# Mutations in a nanobody designed against aminoglycoside N(3)-acetyltransferase

The target, aminoglycoside N(3)-acetyltransferase from Halanaerobiales: MKEEKLIKQSKEPITKKSLIKDLKQLNLEGEVVIVHSALSKLGWVCGGAVALIEALQEVITKEGTLIMPAHSGDYSEPKYWENPPVPESWYQIIREEMPAYRPEITPTRGLGVTPEIFRKFPDVIRSDHPCLSFSAWGKEAKAITADHKLDYALGDNSPLAKIYERKGKALLIGVGHDSNTSLHLAEYRADHDLRIKIFGSPIIKNGKKIWAKYQDIEFNDDLFSAIGSEYESKYQYSTARTGLTEAKLFDQKEMVDFAVSWLEKRKQ

The starting nanobody (both chains numbered sequentially): EVQLVESGGGLVQAGESLRLSCAASGSTYPILRGGWYRQPPGKQREGVAAIAGSTWIKYAESVKGRFAISKANAKNTVYLQMNSLRPEDTAVYYCKVFIGGRDYWGQGTQVTVSS

Backbone model:
Amino acid sequence: MKEEKLIKQSKEPITKKSLIKDLKQLNLEGEVVIVHSALSKLGWVCGGAVALIEALQEVITKEGTLIMPAHSGDYSEPKYWENPPVPESWYQIIREEMPAYRPEITPTRGLGVTPEIFRKFPDVIRSDHPCLSFSAWGKEAKAITADHKLDYALGDNSPLAKIYERKGKALLIGVGHDSNTSLHLAEYRADHDLRIKIFGSPIIKNGKKIWAKYQDIEFNDDLFSAIGSEYESKYQYSTARTGLTEAKLFDQKEMVDFAVSWLEKRKQ
Amino acid sequence: EVQLVESGGGLVQAGESLRLSCAASGSTYPILRGGWYRQPPGKQREGVAAIAGSTWIKYAESVKGRFAISKANAKNTVYLQMNSLRPEDTAVYYCKVFIGGRDYWGQGTQVTVSS
């Protein structure tokens, strides 16, 4: 039904070549770009996620850097799970039995097919955070994914901060700001109410699987659509029709700095 | 229980420098965010500088290029280096830190800059 509907809505297939043509309008060559996409919004894509990833690699080139979230939300503390929750009697079993995070094999969760395929691409490097990792390809990939600490995983020492320091871009293809992971960086920086919680994940330490405890903030991405809508009303940003949808390209530093001010003003 | 100890204030001549310190004790958590605020005589309290992590810093326009905020995580301490001081910098300076899931304010330290 879903694929059949896409075919009926299309005059022609979306291809790697047509995606390259569309994405070239955004002037991505040599840029550091974190990408969020909904593959199904592009239309019927010949070659699926592989075609999209290769098109992005071609327009960014090896002189730039392509980043995607590679989160594994089920590699986390079960007492906080909500969609769905598990019975409390399972918590200790899960902590004891969950296999350790391994960047080569641990699947992504809840990010769609494109990040899952991207992490398996040649020359893609994945950061070490068991729950909130990132995958990267290109010139700055090693530096951006290096030393991804357990504590404050999306904060000032994370891949998001390293993209910020490089004046990187955030690219949204057929998705809204509720998917805009870069806005989490503003949550750490803004002078607003935060809650610190103790999280846990299975990691390998000294050759042995352990349950590592660490601290982080309680995220509130419910605000991101409102932040993004106001940002778009006040700032210029690049767009391109991309397949059957629109790609929007944002200056990550400018957007995060706006979000910090927005969060601080909302507290007042 | 977290306690903040501010130090480094005093009376100086215009053009001189001071360094304020704000040390947090009583928490096993590091400072996530640090900041300095000031209340000039007869005026509302205003933000001066903020720091998150080791590299993200924001300044009020009136102090840019003269003041420098920093953080020493090993000591759970936030600093404000104040250079080229002016009489209008005269105020009670307060640190504010987010640590252990809460905001805490220091007691305030007087900075007086004479002509």
């Amino acid at each position: 039904m879903k694929e059949e509907k896409l075919i009926k809505q299309s005059k022609e297939p979306i291809t790697k070549k047509s995606l390259i043509k569309d994405l070239k309008q955004l002037n991505l060559e040599g840029e550091v770009v974190i990408v969020h996409s909904a593959l199904s919004k592009l239309g019927w894509v010949c070659g699926g996620a592989v075609a999209l990833i290769e098109a992005l690699q071609e327009v960014i080139t090896k002189e730039g850097t392509l980043i995607m979230p590679a989160h594994s939300g089920d590699y986390s503390e079960p007492k906080y799970w909500e969609n769905p929750p598990v019975p409390e009697s399972w918590y200790q079993i899960i902590r004891e039995e969950m296999p350790a995070y391994r960047p080569e094999i641990t699947p992504t969760r809840g990010l769609g097919v494109t990040p899952e395929i991207f992490r398996k691409f040649p020359d893609v490097i994945r950061s070490d955070h068991p729950c909130l990792s990132f995958s990267a390809w290109g010139k700055e990939a090693k530096a951006i994914t290096a030393d991804h600490k357990l504590d404050y995983a999306l904060g000032d020492n994370s891949p998001l901060a390293k993209i910020y320091e490089r004046k990187g871009k955030a690219l949204l293809i057929g998705v809204g700001h509720d998917s805009n992971t870069s806005l989490h960086l503003a949550e750490y920086r803004a002078d607003h109410d935060l809650r610190i919680k103790i999280f846990g994940s299975p990691i390998i330490k000294n050759g042995k699987k352990i349950w590592a405890k660490y601290q982080d903030i309680e995220f509130n991405d419910d605000l991101f659509s409102a932040i993004g809508s106001e940002y778009e009303s006040k700032y210029q940003y690049s767009t391109a029709r991309t397949g059957l949808t629109e790609a929007k390209l944002f200056d990550q530093k400018e957007m995060v700095d706006f979000a910090v001010s927005w969060l601080e003003k909302r507290k007042q | 229980e977290v306690q903040l100890v501010e130090s480094g204030g005093g009376l100086v001549q215009a053009g001189e420098s001071l360094r304020l310190s704000c040390a947090a004790s009583g928490s096993t958590y590091p400072i996530l965010r640090g900041g300095w605020y000031r209340q000039p005589p007869g005026k509302q309290r205003e933000g001066v500088a903020a720091i998150a992590g080791s590299t993200w810093i924001k300044y009020a326009e009136s102090v840019k290029g003269r003041f420098a905020i920093s953080k020493a995580n090993a000591k759970n301490t936030v600093y404000l280096q104040m250079n080229s001081l002016r009489p209008e910098d005269t105020a009670v300076y307060y640190c504010k830190v987010f640590i252990g899931g809460r905001d805490y304010w220091g007691q305030g330290t007087q900075v007086t800059v004479s002509s």

All structures and binding outcomes were predicted by computation rather than measured.

## G34A

The first variant replaced the nanobody's G34, a CDR1 residue without steady target contact. Predicted binding improved, and G34A was kept. Alanine made no steady contact either, so any benefit was probably indirect, perhaps through a stiffer backbone.

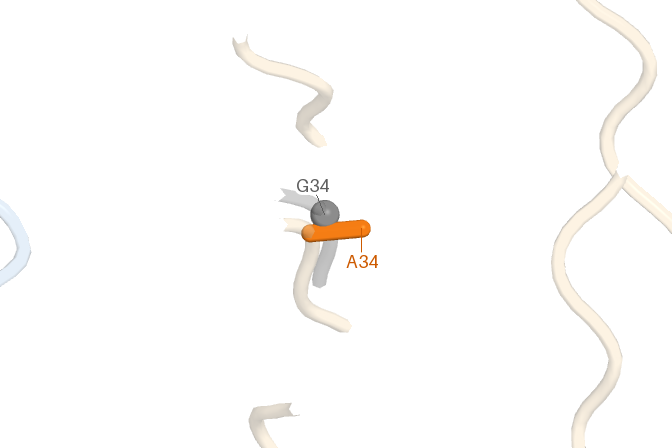
G34A, with no target residue near enough to draw; close-ups show old side chains in gray, new ones in orange and target residues in blue. These views use one predicted model apiece and draw its polar contacts as dashes; a bond that most other predictions lack is treated as absent in the text.

## Y29Q + R33G

In CDR1, Y29 had rested against target Q215, while R33 hydrogen-bonded to the target backbone at A190 and H192 and touched A190 and L194. Computed binding fell sharply relative to the G34A design. No reliable pose emerged. Losing arginine's hydrogen bonds was a plausible cause, although the mutations were not separated.

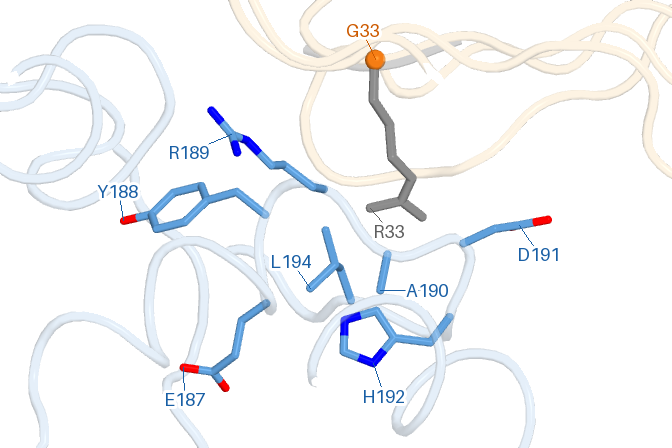
R33G, laid onto the earlier pose, beside target A190, H192 and L194.

## G53N + W56E

In CDR2, G53 had grazed target D156, and W56 had lain against target Y164, R189 and V260, hydrogen-bonding to Y164 and D257. The pair was predicted to impair binding severely, and the nanobody could not be placed with confidence. Glutamate near D257 might have been repelled, but this variant could not assign the blame.

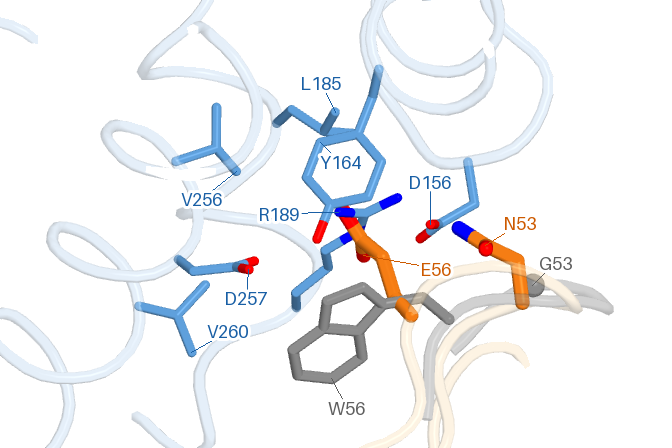
G53N + W56E, laid onto the earlier pose, near target D156, Y164, R189 and D257.

## G53N

This variant changed only G53, beside target D156. Predicted binding was greatly reduced, again without a dependable pose. Asparagine alone thus sufficed for the loss, perhaps because the turn needed glycine's small size or flexibility.

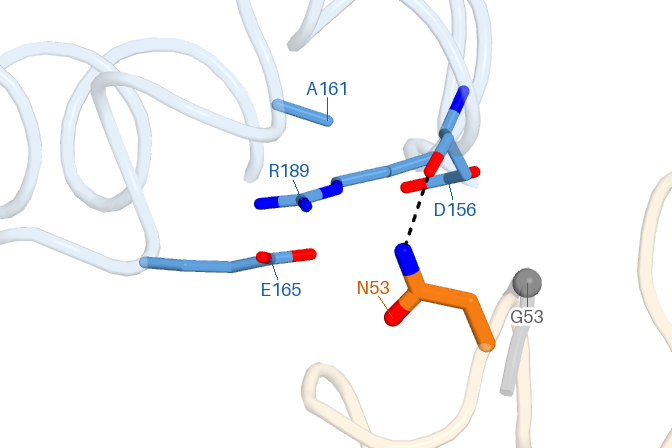
G53N near target D156, E165 and R189.

## T55A

T55 in CDR2 had hydrogen-bonded to E165 on a target helix. Computed binding went down with alanine. A55 touched target Y164 and E165 but lacked the hydroxyl, and hydrogen bonds from nanobody Y37 and W56 to target D191 and D257, respectively, also vanished. Threonine probably helped to seat the wider interface.

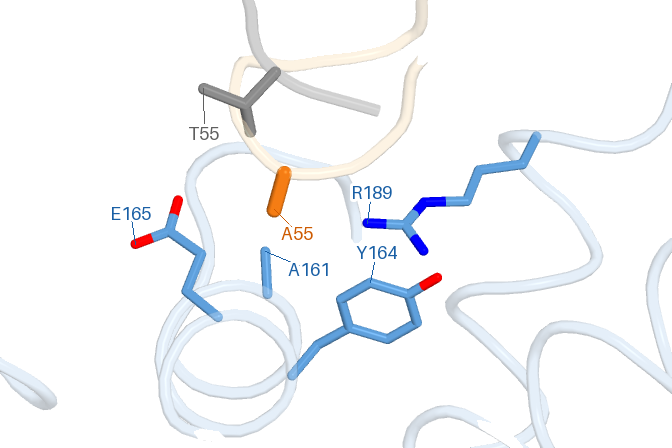
T55A beside target Y164 and E165.

## Y29G + W56Y

These mutations replaced Y29, against target Q215, and W56, which bridged target Y164, R189, D257 and V260. Predicted binding was essentially unchanged, and the G34A design remained the best so far. G29 had no steady partner and Y56 touched only R189. The contacts did not explain this tolerance, but neither original residue appeared indispensable.

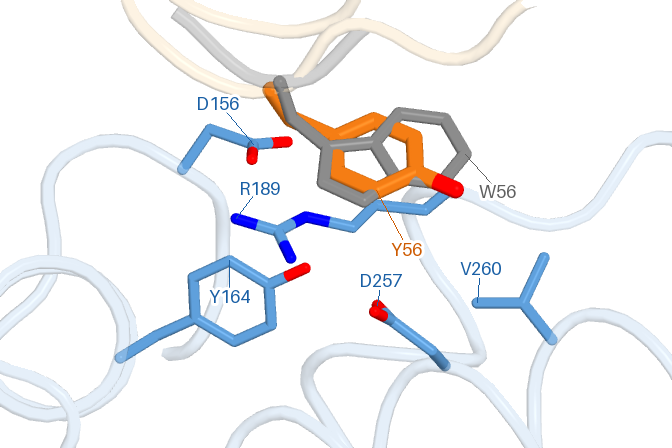
W56Y among target Y164, R189, D257 and V260.

## G53F

Phenylalanine replaced G53, which had only brushed target D156. The variant was inferior by the score. F53 reached target Y152, Y188 and L194, but nanobody Y29 left target Q215, and T55 and W56 lost their hydrogen bonds to target E165 and D257. Nanobody D103 also approached the like-charged target D193. The ring apparently fitted only by shifting the pose.

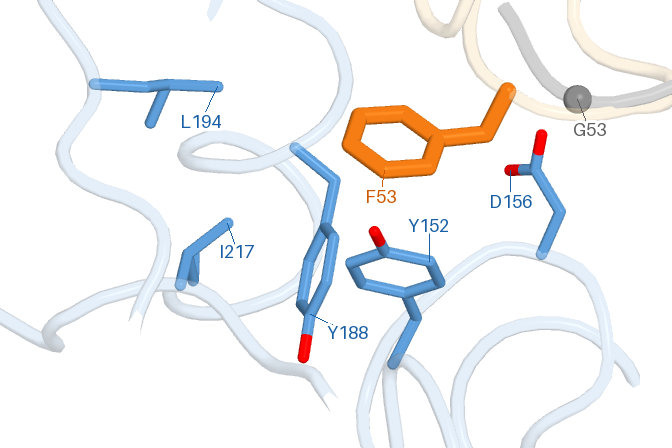
G53F, with the old binder laid onto the new pose, near target Y152, Y188 and L194.

## A52S + G101D

A52 in CDR2 had rested on target R189, and G101 in CDR3 had skimmed target L194 and I196. Computed binding went up, and both mutations joined G34A in the best design so far. S52 retained the R189 contact and hydrogen-bonded to target D156, as did the backbone of nanobody G53, while D101 lay against I196. A small hydroxyl suited the nearby carboxylate, though the gain could not be divided between the mutations.

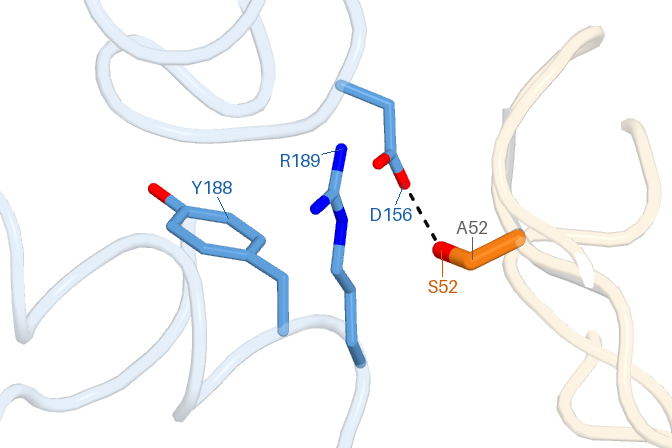
A52S beside target D156, Y188 and R189.

## F98H + D101S

In CDR3, F98 had covered target L194 and I196, and D101 had touched I196. Predicted binding was markedly reduced. H98 retained only L194, and S101 scarcely reached either residue. Poorer coverage of this hydrophobic patch was the likely cause, and both mutations may have contributed.

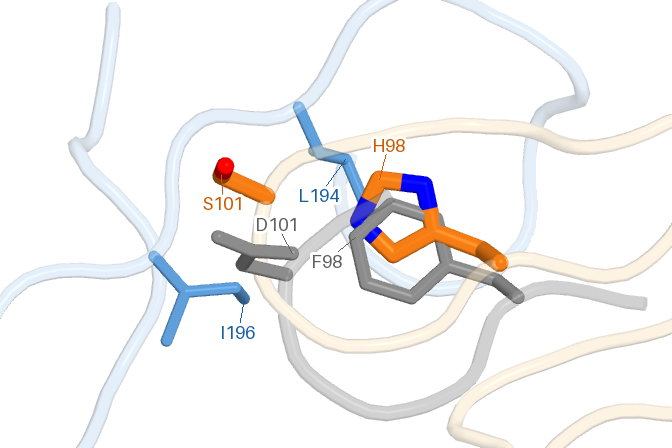
F98H + D101S at target L194 and I196.

## R33I

Here R33, which hydrogen-bonded to the target backbone at A190 and H192 and leaned on L194, was mutated alone. By the score, the variant was far inferior. It had no trustworthy pose, presumably because isoleucine's short, nonpolar side chain could not donate hydrogen bonds to the loop's carbonyls.

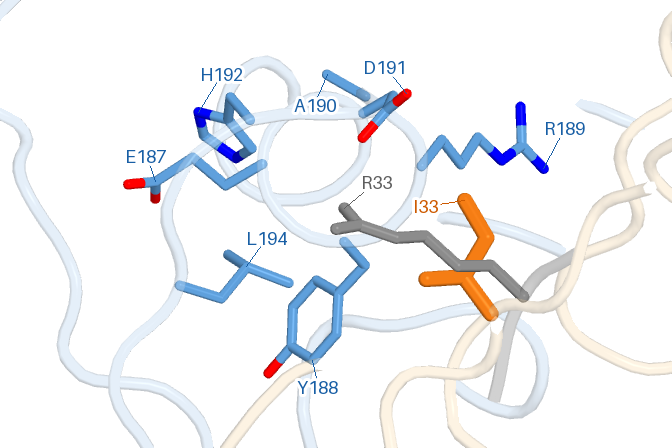
R33I near target A190, H192 and L194.

## Y29K + G100K

Y29 had lain against Q215 on a target strand, while G100 in CDR3 had made only glancing contact with target Y152, I196 and Q215. The pair was predicted to improve binding, and both lysines entered the best design so far. K29 kept the Q215 contact and added a hydrogen bond, and the K100 backbone formed another to the same residue. These bonds probably helped, though neither mutation was tested alone.

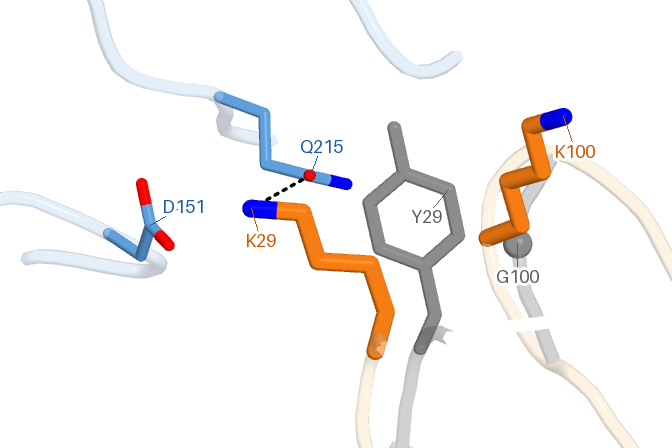
Y29K + G100K near target D151 and Q215.

## R33V

Valine replaced R33, still bonded to the target backbone at A190 and H192 and touching L194. Computed binding dropped steeply, and no confident placement was found. Like isoleucine, valine lacked both arginine's reach and its donor groups.

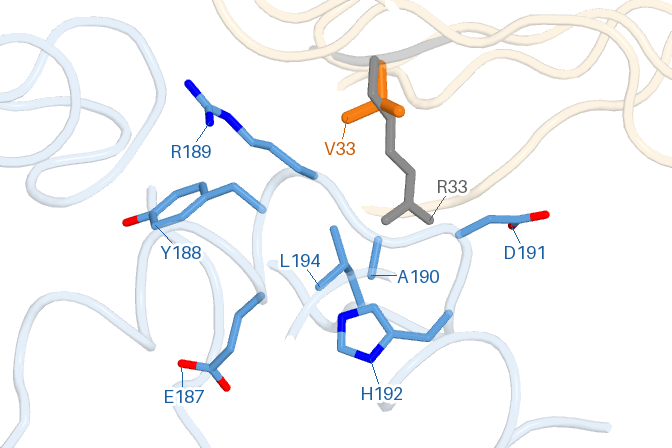
R33V, laid onto the earlier pose, near target A190, H192 and L194.

## L32Y + R33K

In CDR1, L32 had contacted target Y152, while its neighbor R33 held the target backbone at A190 and H192. Predicted binding was reduced. Y32 kept Y152 and hydrogen-bonded to the side chain and backbone of target D156, and K33 bonded to the target backbone at Y188 and A190.

Nanobody K100 and D101 gained contacts with target Y152 and I196, but G53 lost its bond to target D156, and K96 no longer packed against target D191. Lysine seemed a partial substitute for arginine, although tyrosine may also have contributed to the decline.

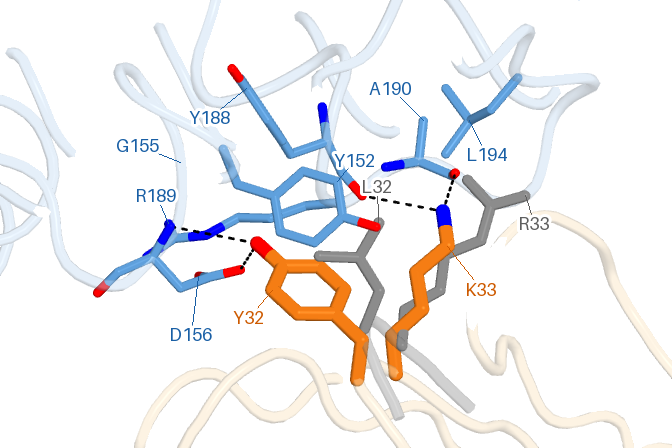
L32Y + R33K among target Y152, D156, Y188 and A190.

## F98K

This variant altered only F98, which lay across target L194 and I196. Computed binding went down substantially. K98 kept L194 but lost I196, and nanobody K29 lost its hydrogen bond to target Q215. Nanobody R33 moved from L194 toward target R189 and A190 and formed a salt bridge with D191, which did not compensate. As with histidine, a more polar residue appeared ill suited to this patch.

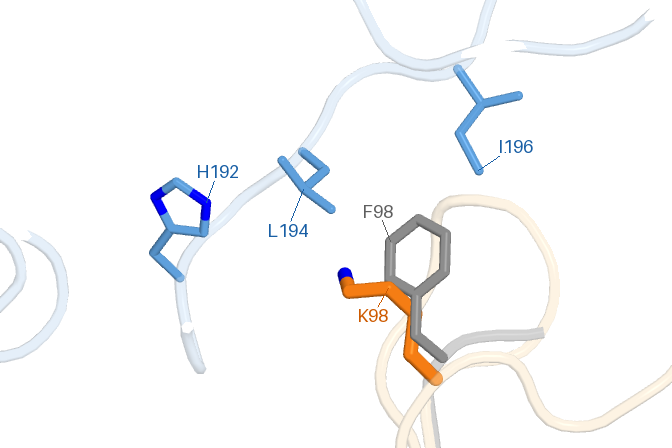
F98K beside target H192, L194 and I196.

## R33S

Serine replaced R33, removing the side chain that touched target L194 and bonded to the A190 and H192 backbone. The mutation was predicted to impair binding heavily, leaving no credible pose. Polarity alone seemed insufficient without the length to reach the loop.

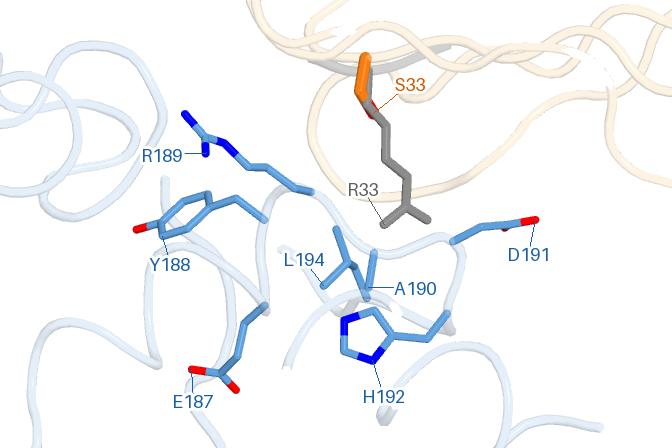
R33S, laid onto the earlier pose, near target A190, H192 and L194.

## What the predictions favored

The best design overall carried Y29K + G34A + A52S + G100K + G101D. Its interface was modelled with confidence, and its predicted binding was far superior to that of the starting nanobody.

Its sequence: EVQLVESGGGLVQAGESLRLSCAASGSTKPILRAGWYRQPPGKQREGVAAISGSTWIKYAESVKGRFAISKANAKNTVYLQMNSLRPEDTAVYYCKVFIKDRDYWGQGTQVTVSS

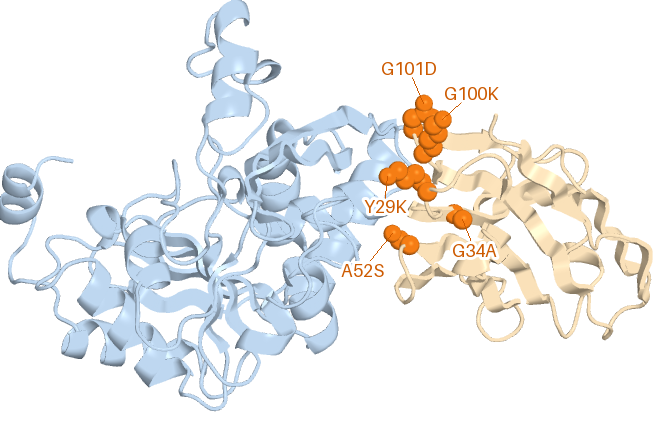
The final complex, with the target in pale blue, the nanobody in pale orange and side chains differing from the start as orange spheres.

The predictions most clearly favored a long, positively charged hydrogen-bond donor at nanobody position 33, ideally arginine, facing the target backbone at A190 and H192, and a hydrophobic ring at 98, covering target L194 and I196. In CDR2 they favored glycine at 53 and threonine at 55, and in CDR1 alanine at 34. Serine at 52, facing target D156, and lysines at 29 and 100, by target Q215, were supported only as parts of paired mutations, as was aspartate at 101.

Nanobody W56 made broad contact, though tyrosine was tolerated alongside Y29G. Nanobody Y37 and K96 engaged target D191, and K58 paired with target E264, but none of the three was varied. The changes to avoid, by these predictions, were short or nonpolar residues at 33, polar or charged residues at 98, larger residues at 53 and loss of the hydroxyl at 55.